The binder covers a patch of TsaE, a tRNA threonylcarbamoyladenosine biosynthesis protein from Candidatus Spechtbacteria, where a helical stretch lies beside several loops. Leucine and isoleucine side chains share this surface with serines and charged residues.

Target sequence: MRYISLSVGETKKFAAELVKKNYPSKKGALVFGLVGELGAGKTHFAQGAAVALGIKRNITSPTFVLMKKYGISSGELKMMYHIDCYRLDSVRDILDLGWSKIILDRRNVVFVEWAEKIKSILPRDTILIFIKDLGGEKREITID

The binder is a 112-residue nanobody, numbered sequentially along its chain rather than by an antibody scheme.

Starting sequence: EVQLVESGGGLVQAGGSLRLSCVASGIIDDDLILAWYRQPPGNERDWVATIYRDYIDYADSVKGRFTVSRDNAKNTLYLQMNSLEPEDTATYYCWDLHERIWGQGTLVTVSS

Predicted complex (target, then binder):
Amino acid sequence: MRYISLSVGETKKFAAELVKKNYPSKKGALVFGLVGELGAGKTHFAQGAAVALGIKRNITSPTFVLMKKYGISSGELKMMYHIDCYRLDSVRDILDLGWSKIILDRRNVVFVEWAEKIKSILPRDTILIFIKDLGGEKREITID
Amino acid sequence: EVQLVESGGGLVQAGGSLRLSCVASGIIDDDLILAWYRQPPGNERDWVATIYRDYIDYADSVKGRFTVSRDNAKNTLYLQMNSLEPEDTATYYCWDLHERIWGQGTLVTVSS
Repeated sequence: MRYISLSVGETKKFAAELVKKNYPSKKGALVFGLVGELGAGKTHFAQGAAVALGIKRNITSPTFVLMKKYGISSGELKMMYHIDCYRLDSVRDILDLGWSKIILDRRNVVFVEWAEKIKSILPRDTILIFIKDLGGEKREITID
Repeated sequence: EVQLVESGGGLVQAGGSLRLSCVASGIIDDDLILAWYRQPPGNERDWVATIYRDYIDYADSVKGRFTVSRDNAKNTLYLQMNSLEPEDTATYYCWDLHERIWGQGTLVTVSS
């Protein structure tokens, strides 16, 4: 599927709708992989999704800390995990965070920026989202 | 579709040893991420160990007593359990991270 977003607001709304459409997952955590160049809008996408989950604002990229987690107070969900692999040296760092336990729990939603860096440890049913900068606030969003 | 079958469970006295096996219907190789979980009676499944290539990690409760290994020629993942304690009593499950599938489990009972 391909979508052209004309603004940051449209990108966030698209993310919100995508999360609602794919929840609940039956096999474990709902996992989204975000792929795109620096500044393509991956964090904006995660922000839009977080709003749909009822998370208060201040979703910021965890580039330097690898992972941030946010409590979810609504429905069957428990946590949103936001992971940024930009500075990742080894997939071992992700595994050390308790990756297998995180993705096992269907009460979790996981967003991975620079997901191609950990392709080898992603669940097969990961929803890969490709974001291409088209200039200005325009983005091409492709779902794998 | 991958299927996982665990075996090797049984009754053992405290201090004893057991070796569990998990056989996959597909090829087990170093690229698979496999884990052992256990479900004590009346409880949720608890993580035991994960193996991916040369990465192996264990729950604190089993470190030094349990060893995970894999034999790619036999399509088998092993869990060697030594110095067993009554609290190790559980149904043990093999889990494939990529496909997110479980085996049917094998019961381990440790008597005092």

All structures and outcomes here are computed rather than measured, so real binding may differ. Each variant is made from, and compared with, the best design so far, called the working design.

## Variant 1: Y55D

What happens when Y55D puts an aspartate into the binder's CDR2?

Prediction: Computed binding goes down sharply. Binder Tyr55 lies against target Arg92 and Leu95 and hydrogen-bonds to target Asp96, but with aspartate the binder cannot be placed reliably. Losing the ring and bringing a negative charge near Asp96 are both plausible causes. The starting design stays.

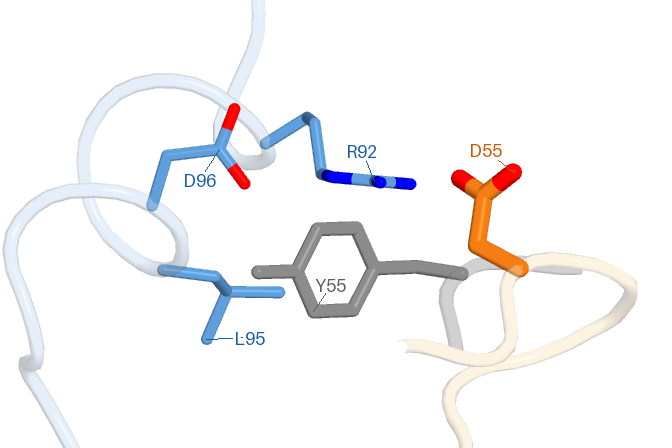
Y55D, with the old side chain in gray, the new one in orange, and target Arg92, Leu95 and Asp96 in blue. These views use one predicted model apiece and draw its polar contacts as dashes; only those that persist from model to model count as bonds in the text.

## Variant 2: H98R

How does the design respond to H98R in CDR3?

Prediction: Predicted affinity rises, and this becomes the working design. Like histidine, binder Arg98 hydrogen-bonds to the backbone of target Ser120 and pairs backbone to backbone with target Arg124. It also rests against Arg124, suggesting that the longer side chain covers more of this loop, enough to outweigh the like charges.

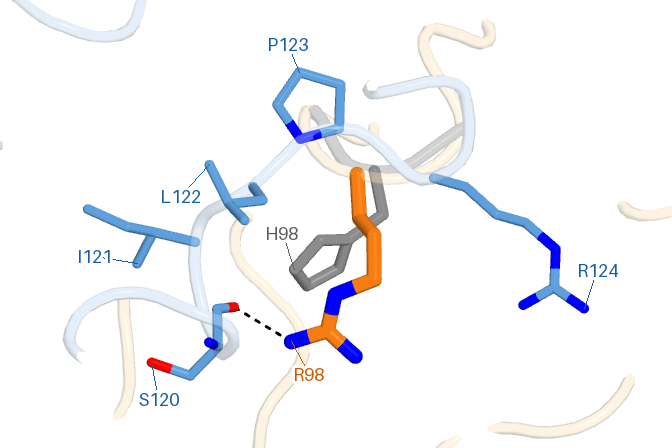
H98R beside the target loop from Ser120 to Arg124.

## Variant 3: R100Y

What follows from R100Y, which trades a CDR3 charge for an aromatic ring?

Prediction: The variant is strongly disfavored by the calculation and is dropped. Binder Arg100 lies against target Lys27, Gly28 and Pro123, hydrogen-bonds to the backbones of target Ala29 and Ile103, and forms a salt bridge with target Asp125. Tyrosine preserves the packing and the Ile103 bond, but loses the Ala29 bond and the salt bridge. Filling this space is apparently not enough.

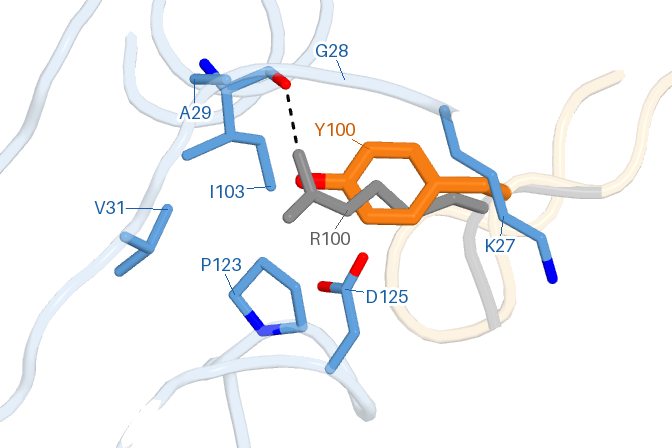
R100Y among target Lys27, Gly28, Ala29, Ile103, Pro123 and Asp125.

## Variant 4: W95Y

Does W95Y, a smaller aromatic in CDR3, make a difference?

Prediction: Predicted affinity is about the same, and the substitution is not kept. Binder Trp95 touches target Ser100, Ile103 and Leu104, whereas tyrosine only grazes target Lys27. Other contacts shift, with binder Thr50 replacing binder Tyr37 as the hydrogen-bond partner of target Ser100. The tryptophan's broad contact seems dispensable.

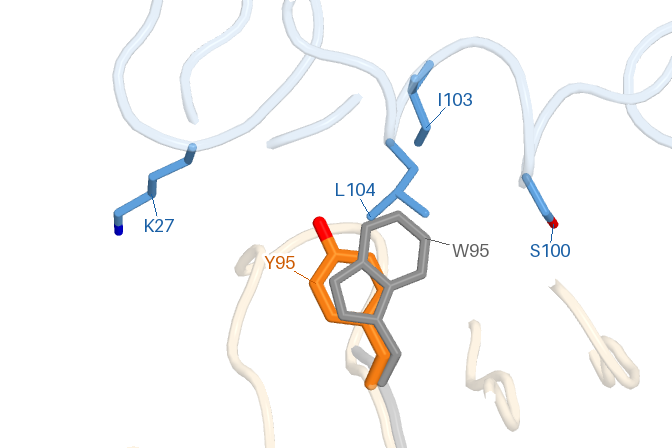
W95Y with target Lys27, Ser100, Ile103 and Leu104.

## Variant 5: Y52K/L97Y

How does Y52K/L97Y, changing CDR2 and CDR3 together, fare?

Prediction: It comes out far behind, and neither substitution is kept. In the working design, binder Tyr52 contacts target Val91, Leu95 and Ile121 and hydrogen-bonds to target Ser120, while binder Leu97 meets target Trp99, Ser100 and Ile103. The variant has no dependable bound arrangement. A charge among nonpolar groups or crowding by the new ring could be responsible.

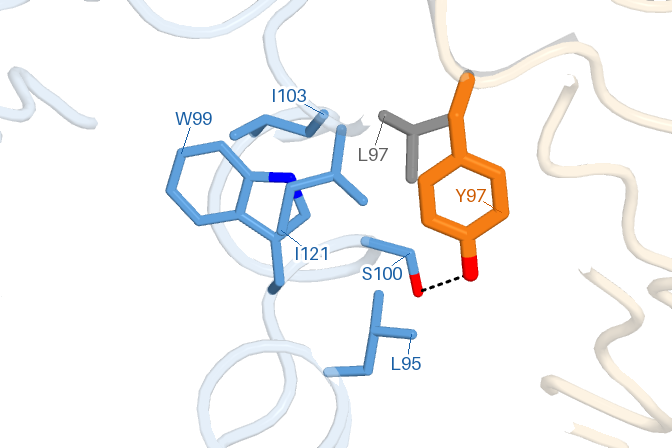
L97Y with target Leu95, Trp99, Ser100, Ile103 and Ile121.

## Variant 6: Y55H

What does exchanging one CDR2 ring for another, Y55H, do?

Prediction: Predicted affinity is much lower, so tyrosine stays. Binder His55 still lies against target Arg92 and Leu95 but makes no hydrogen bond to target Asp96, perhaps because it lacks tyrosine's reach. Two more hydrogen bonds disappear, from binder Tyr37 to target Ser100 and from binder Arg98 to target Ser120.

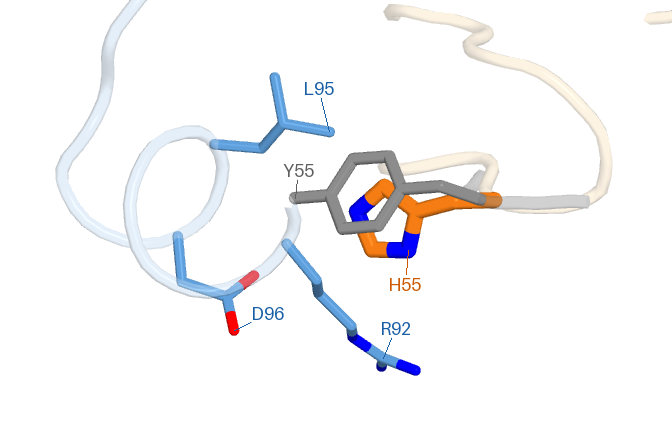
Y55H beside target Arg92, Leu95 and Asp96.

## Variant 7: I33R

What is the effect of I33R, which adds a positive charge to CDR1?

Prediction: Computed binding goes down, and the variant is set aside. Binder Ile33 makes a nonpolar contact with target Ile121, which arginine exchanges for a hydrogen bond to the backbone of target Ser120. Binder Arg98 loses its own bond to that backbone, so the new bond may merely displace an old one.

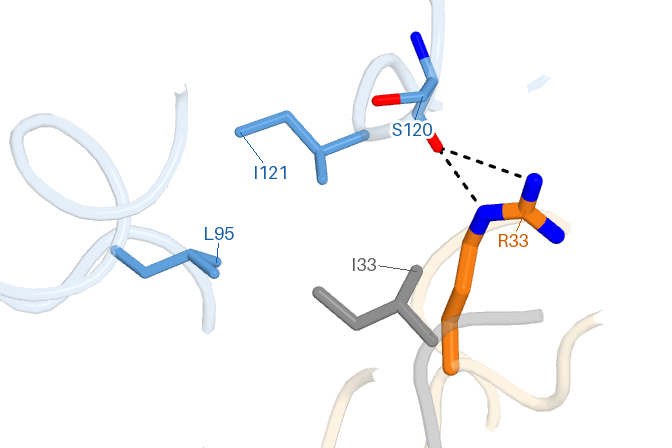
I33R near target Leu95, Ser120 and Ile121.

## Variant 8: R100I

How does R100I, a branched nonpolar residue in CDR3, compare?

Prediction: Predicted affinity falls, and arginine is retained. Binder Ile100 touches target Lys27 and Pro123, but its hydrocarbon side chain cannot make the salt bridge to target Asp125 or either hydrogen bond to the target backbone. New bonds elsewhere, including one from binder Arg45 to the backbone of target Leu104, apparently do not compensate.

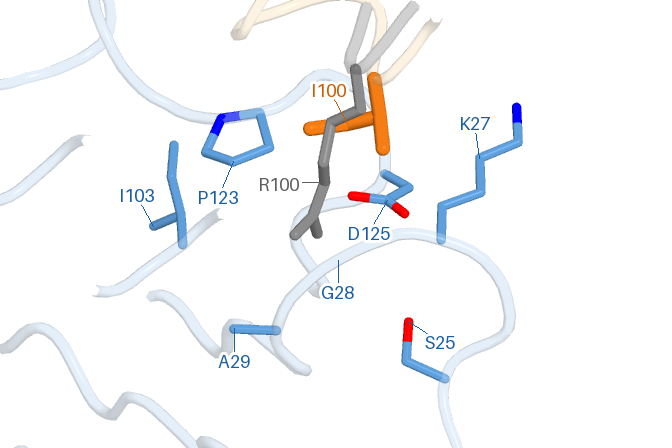
R100I with target Lys27, Ala29, Ile103, Pro123 and Asp125.

## Variant 9: D54F/Y55K

What results from changing two CDR2 neighbors with D54F/Y55K?

Prediction: The pair is disfavored by the calculation and is not carried forward. Binder Asp54 forms a salt bridge with target Arg92, whereas phenylalanine finds no lasting partner. Binder Lys55 gives up tyrosine's contacts with target Leu95 and Asp96 and sits against Arg92. Attraction probably turns into repulsion, though each substitution's share is unknown.

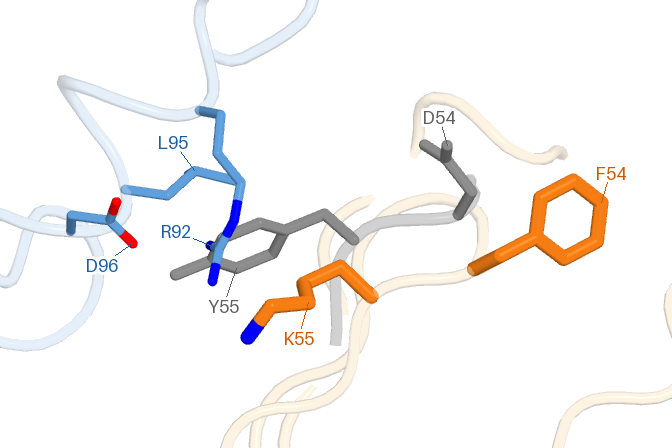
D54F/Y55K beside target Arg92, Leu95 and Asp96.

## Variant 10: Y55S/R100I

Where does Y55S/R100I, spanning CDR2 and CDR3, leave the design?

Prediction: Predicted affinity falls steeply, and the working design stands. The pair removes the tyrosine that bonds to target Asp96 and the arginine that pairs with target Asp125, and no trustworthy complex emerges. R100I alone costs less, which suggests that the small serine adds to the damage.

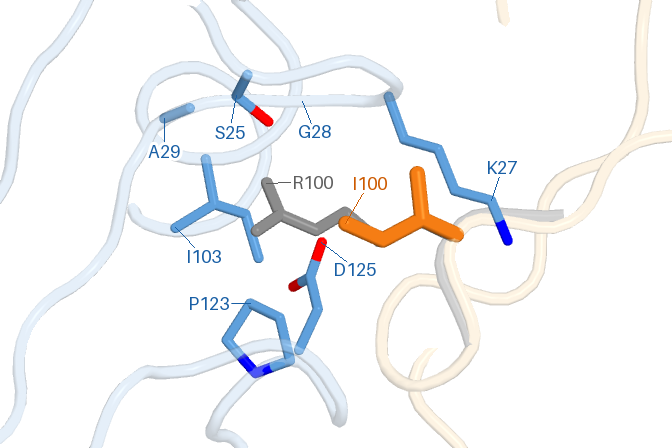
R100I among target Lys27, Gly28, Ala29, Pro123 and Asp125.

## Variant 11: Y55N

What happens with Y55N, a neutral amide in CDR2?

Prediction: The variant comes out behind and is dropped. Binder Asn55 touches and hydrogen-bonds to target Arg92 but no longer reaches target Leu95 or Asp96, and binder Tyr52 loses its bond to target Ser120. Tyrosine's advantage may lie in spanning three helical residues at once. The contacts do not explain why asparagine costs less than histidine.

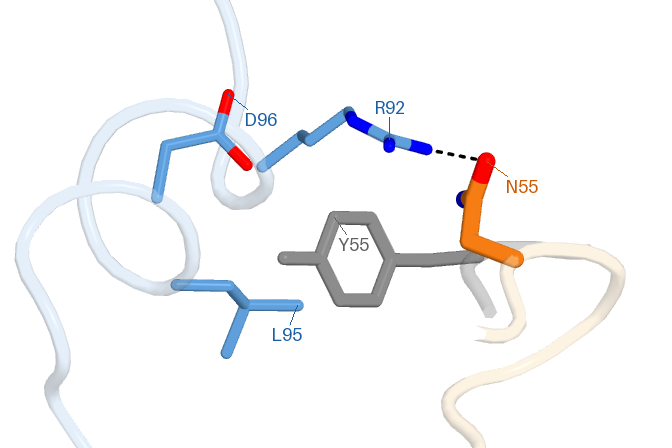
Y55N with target Arg92, Leu95 and Asp96.

## Variant 12: R100L

How does CDR3 take to the leucine of R100L?

Prediction: Computed binding goes down a long way, so arginine stays. Like isoleucine, binder Leu100 keeps only the contacts with target Lys27 and Pro123, again pointing to the lost salt bridge and hydrogen bonds. Why leucine fares worse than its isomer is unclear from the contacts.

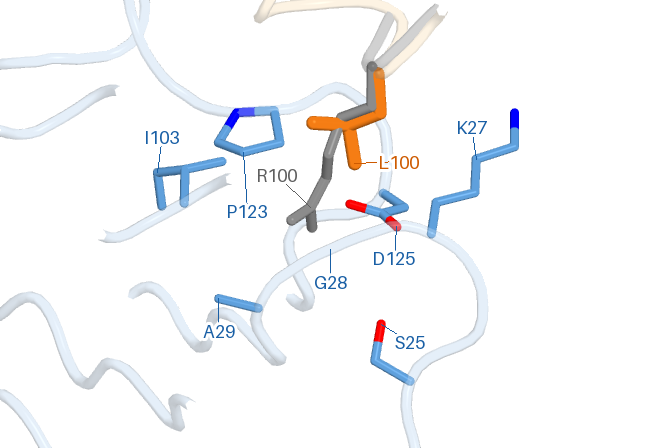
R100L with target Lys27, Ala29, Ile103, Pro123 and Asp125.

## Variant 13: W95I

What comes of W95I, from aromatic to aliphatic in CDR3?

Prediction: Predicted affinity is higher, and W95I joins H98R in the working design. Of tryptophan's three partners, binder Ile95 keeps only target Leu104. Binder Leu97 shifts from target Ile103 to Leu104, binder Arg100 settles against Ile103, and binder Arg98 moves a hydrogen bond from the backbone of target Ser120 to that of Leu122. A compact side chain may let CDR3 seat better on the helix.

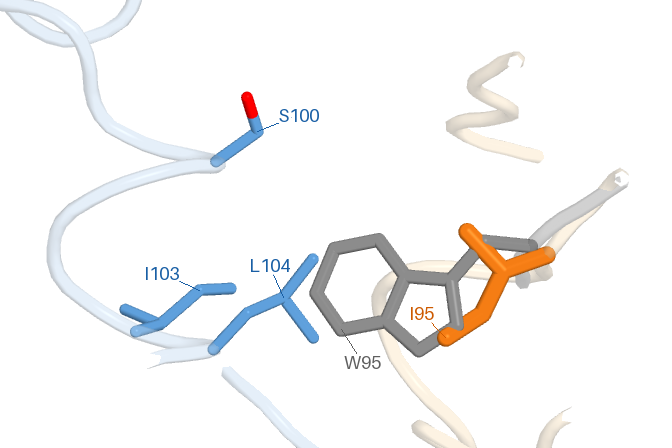
W95I beside target Ser100, Ile103 and Leu104.

## Variant 14: I33L/L97V

What do two conservative changes in CDR1 and CDR3, I33L/L97V, bring?

Prediction: The pair is favored by the calculation, and both are carried forward. Binder Leu33 only brushes the target, including isoleucine's former partner Ile121. Binder Val97 keeps leucine's contacts with target Ser100 and Leu104 and adds Ile103. Hydrogen bonds form from binder Thr50 to target Ser100 and from binder Arg98 to the backbone of target Ser120, though a few packing contacts lapse. The shorter valine may fit more closely, but neither substitution can be credited alone.

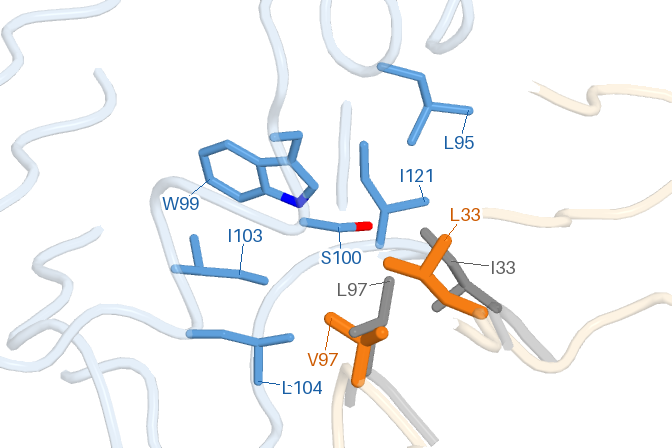
I33L/L97V with target Leu95, Trp99, Ser100, Ile103, Leu104 and Ile121.

## Variant 15: L33S/Y52R

How does L33S/Y52R, making CDR1 and CDR2 more polar, turn out?

Prediction: Predicted affinity is lower, and both are discarded. Binder position 33 makes only glancing contact before and after. Binder Arg52 preserves tyrosine's bond to target Ser120 and contact with target Ile121, but loses target Leu95. Reduced nonpolar coverage is a possible cause, and either substitution could contribute.

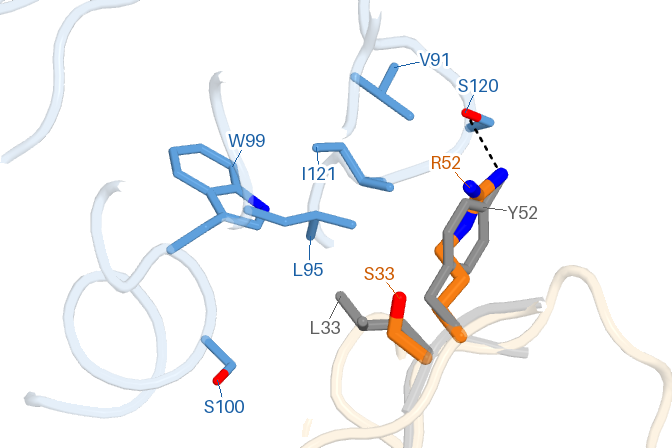
L33S/Y52R near target Val91, Leu95, Ser120 and Ile121.

## Variant 16: Y52I/R98Y

What is expected of Y52I/R98Y, in CDR2 and CDR3?

Prediction: Computed binding goes down, leaving the working design unchanged. Binder Ile52 holds on to target Leu95 but loses target Ser120 and Ile121. Binder Arg98 by now hydrogen-bonds to the backbones of target Lys119, Ser120 and Leu122. Tyrosine forfeits those bonds, lying against target Pro123 and Arg124 and keeping the backbone pairing with the latter. Both changes plausibly loosen the hold on this loop.

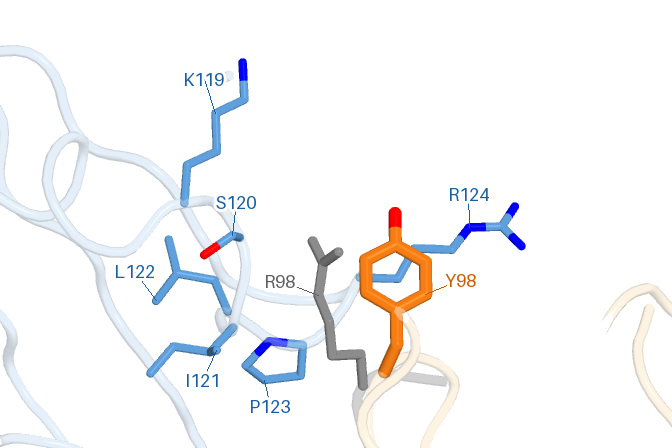
R98Y beside the target loop from Lys119 to Arg124.

## Variant 17: T50S/I95M

How does the design respond to T50S/I95M, in CDR2 and CDR3?

Prediction: It comes out far behind, and the pair is not kept. Binder Thr50 hydrogen-bonds to target Ser100, which serine scarcely reaches, while binder Met95 touches target Leu104 as isoleucine does. Both substitutions replace a beta-branched side chain with a more flexible one, which may matter, but the contacts do not account for so large a loss.

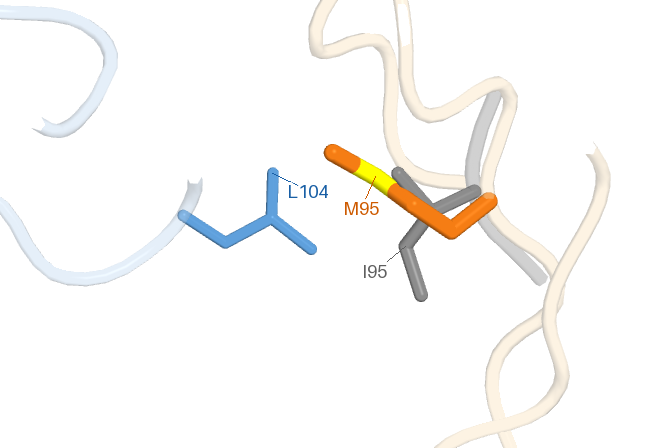
I95M beside target Leu104.

## What this target wants

The best design overall carries I33L/W95I/L97V/H98R. It comes out far ahead of the start in the prediction, with a confidently modelled interface.

Final sequence: EVQLVESGGGLVQAGGSLRLSCVASGIIDDDLLLAWYRQPPGNERDWVATIYRDYIDYADSVKGRFTVSRDNAKNTLYLQMNSLEPEDTATYYCIDVRERIWGQGTLVTVSS

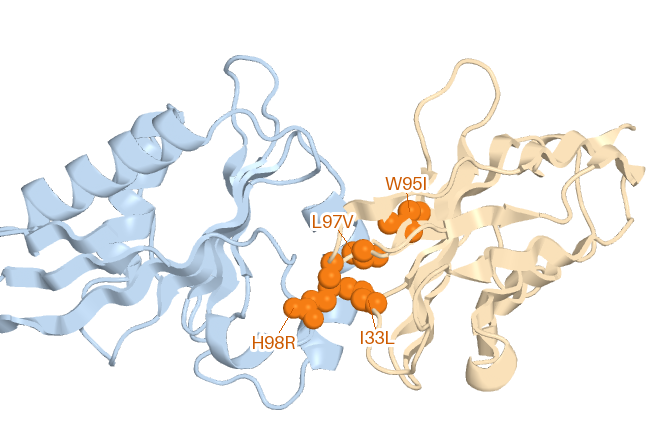
The whole final complex, with the target in pale blue, the binder in pale orange and the side chains changed by I33L/W95I/L97V/H98R as orange spheres.

Against the target's loops, the predictions favor two binder arginines. Arg98 donates hydrogen bonds to the backbone around target Ser120, while Arg100 combines backbone bonds with a salt bridge to target Asp125. Aromatic and aliphatic replacements for Arg100 are all disfavored.

Along the helical surface, they favor binder Tyr52 and Tyr55, each offering a ring to target Leu95 and a hydrogen bond nearby. Binder Asp54 pairs with target Arg92, and binder Thr50 bonds to target Ser100. The evidence is firmest for Tyr55, since the other three change only in pairs.

Near target Ile103 and Leu104, the preferred binder residues are compact, branched and nonpolar: isoleucine at 95 and, together with Leu33, valine at 97. The calculations argue against polar or charged residues at binder position 33, against replacing either interface tyrosine in CDR2, and against assuming that a larger side chain makes a better fit.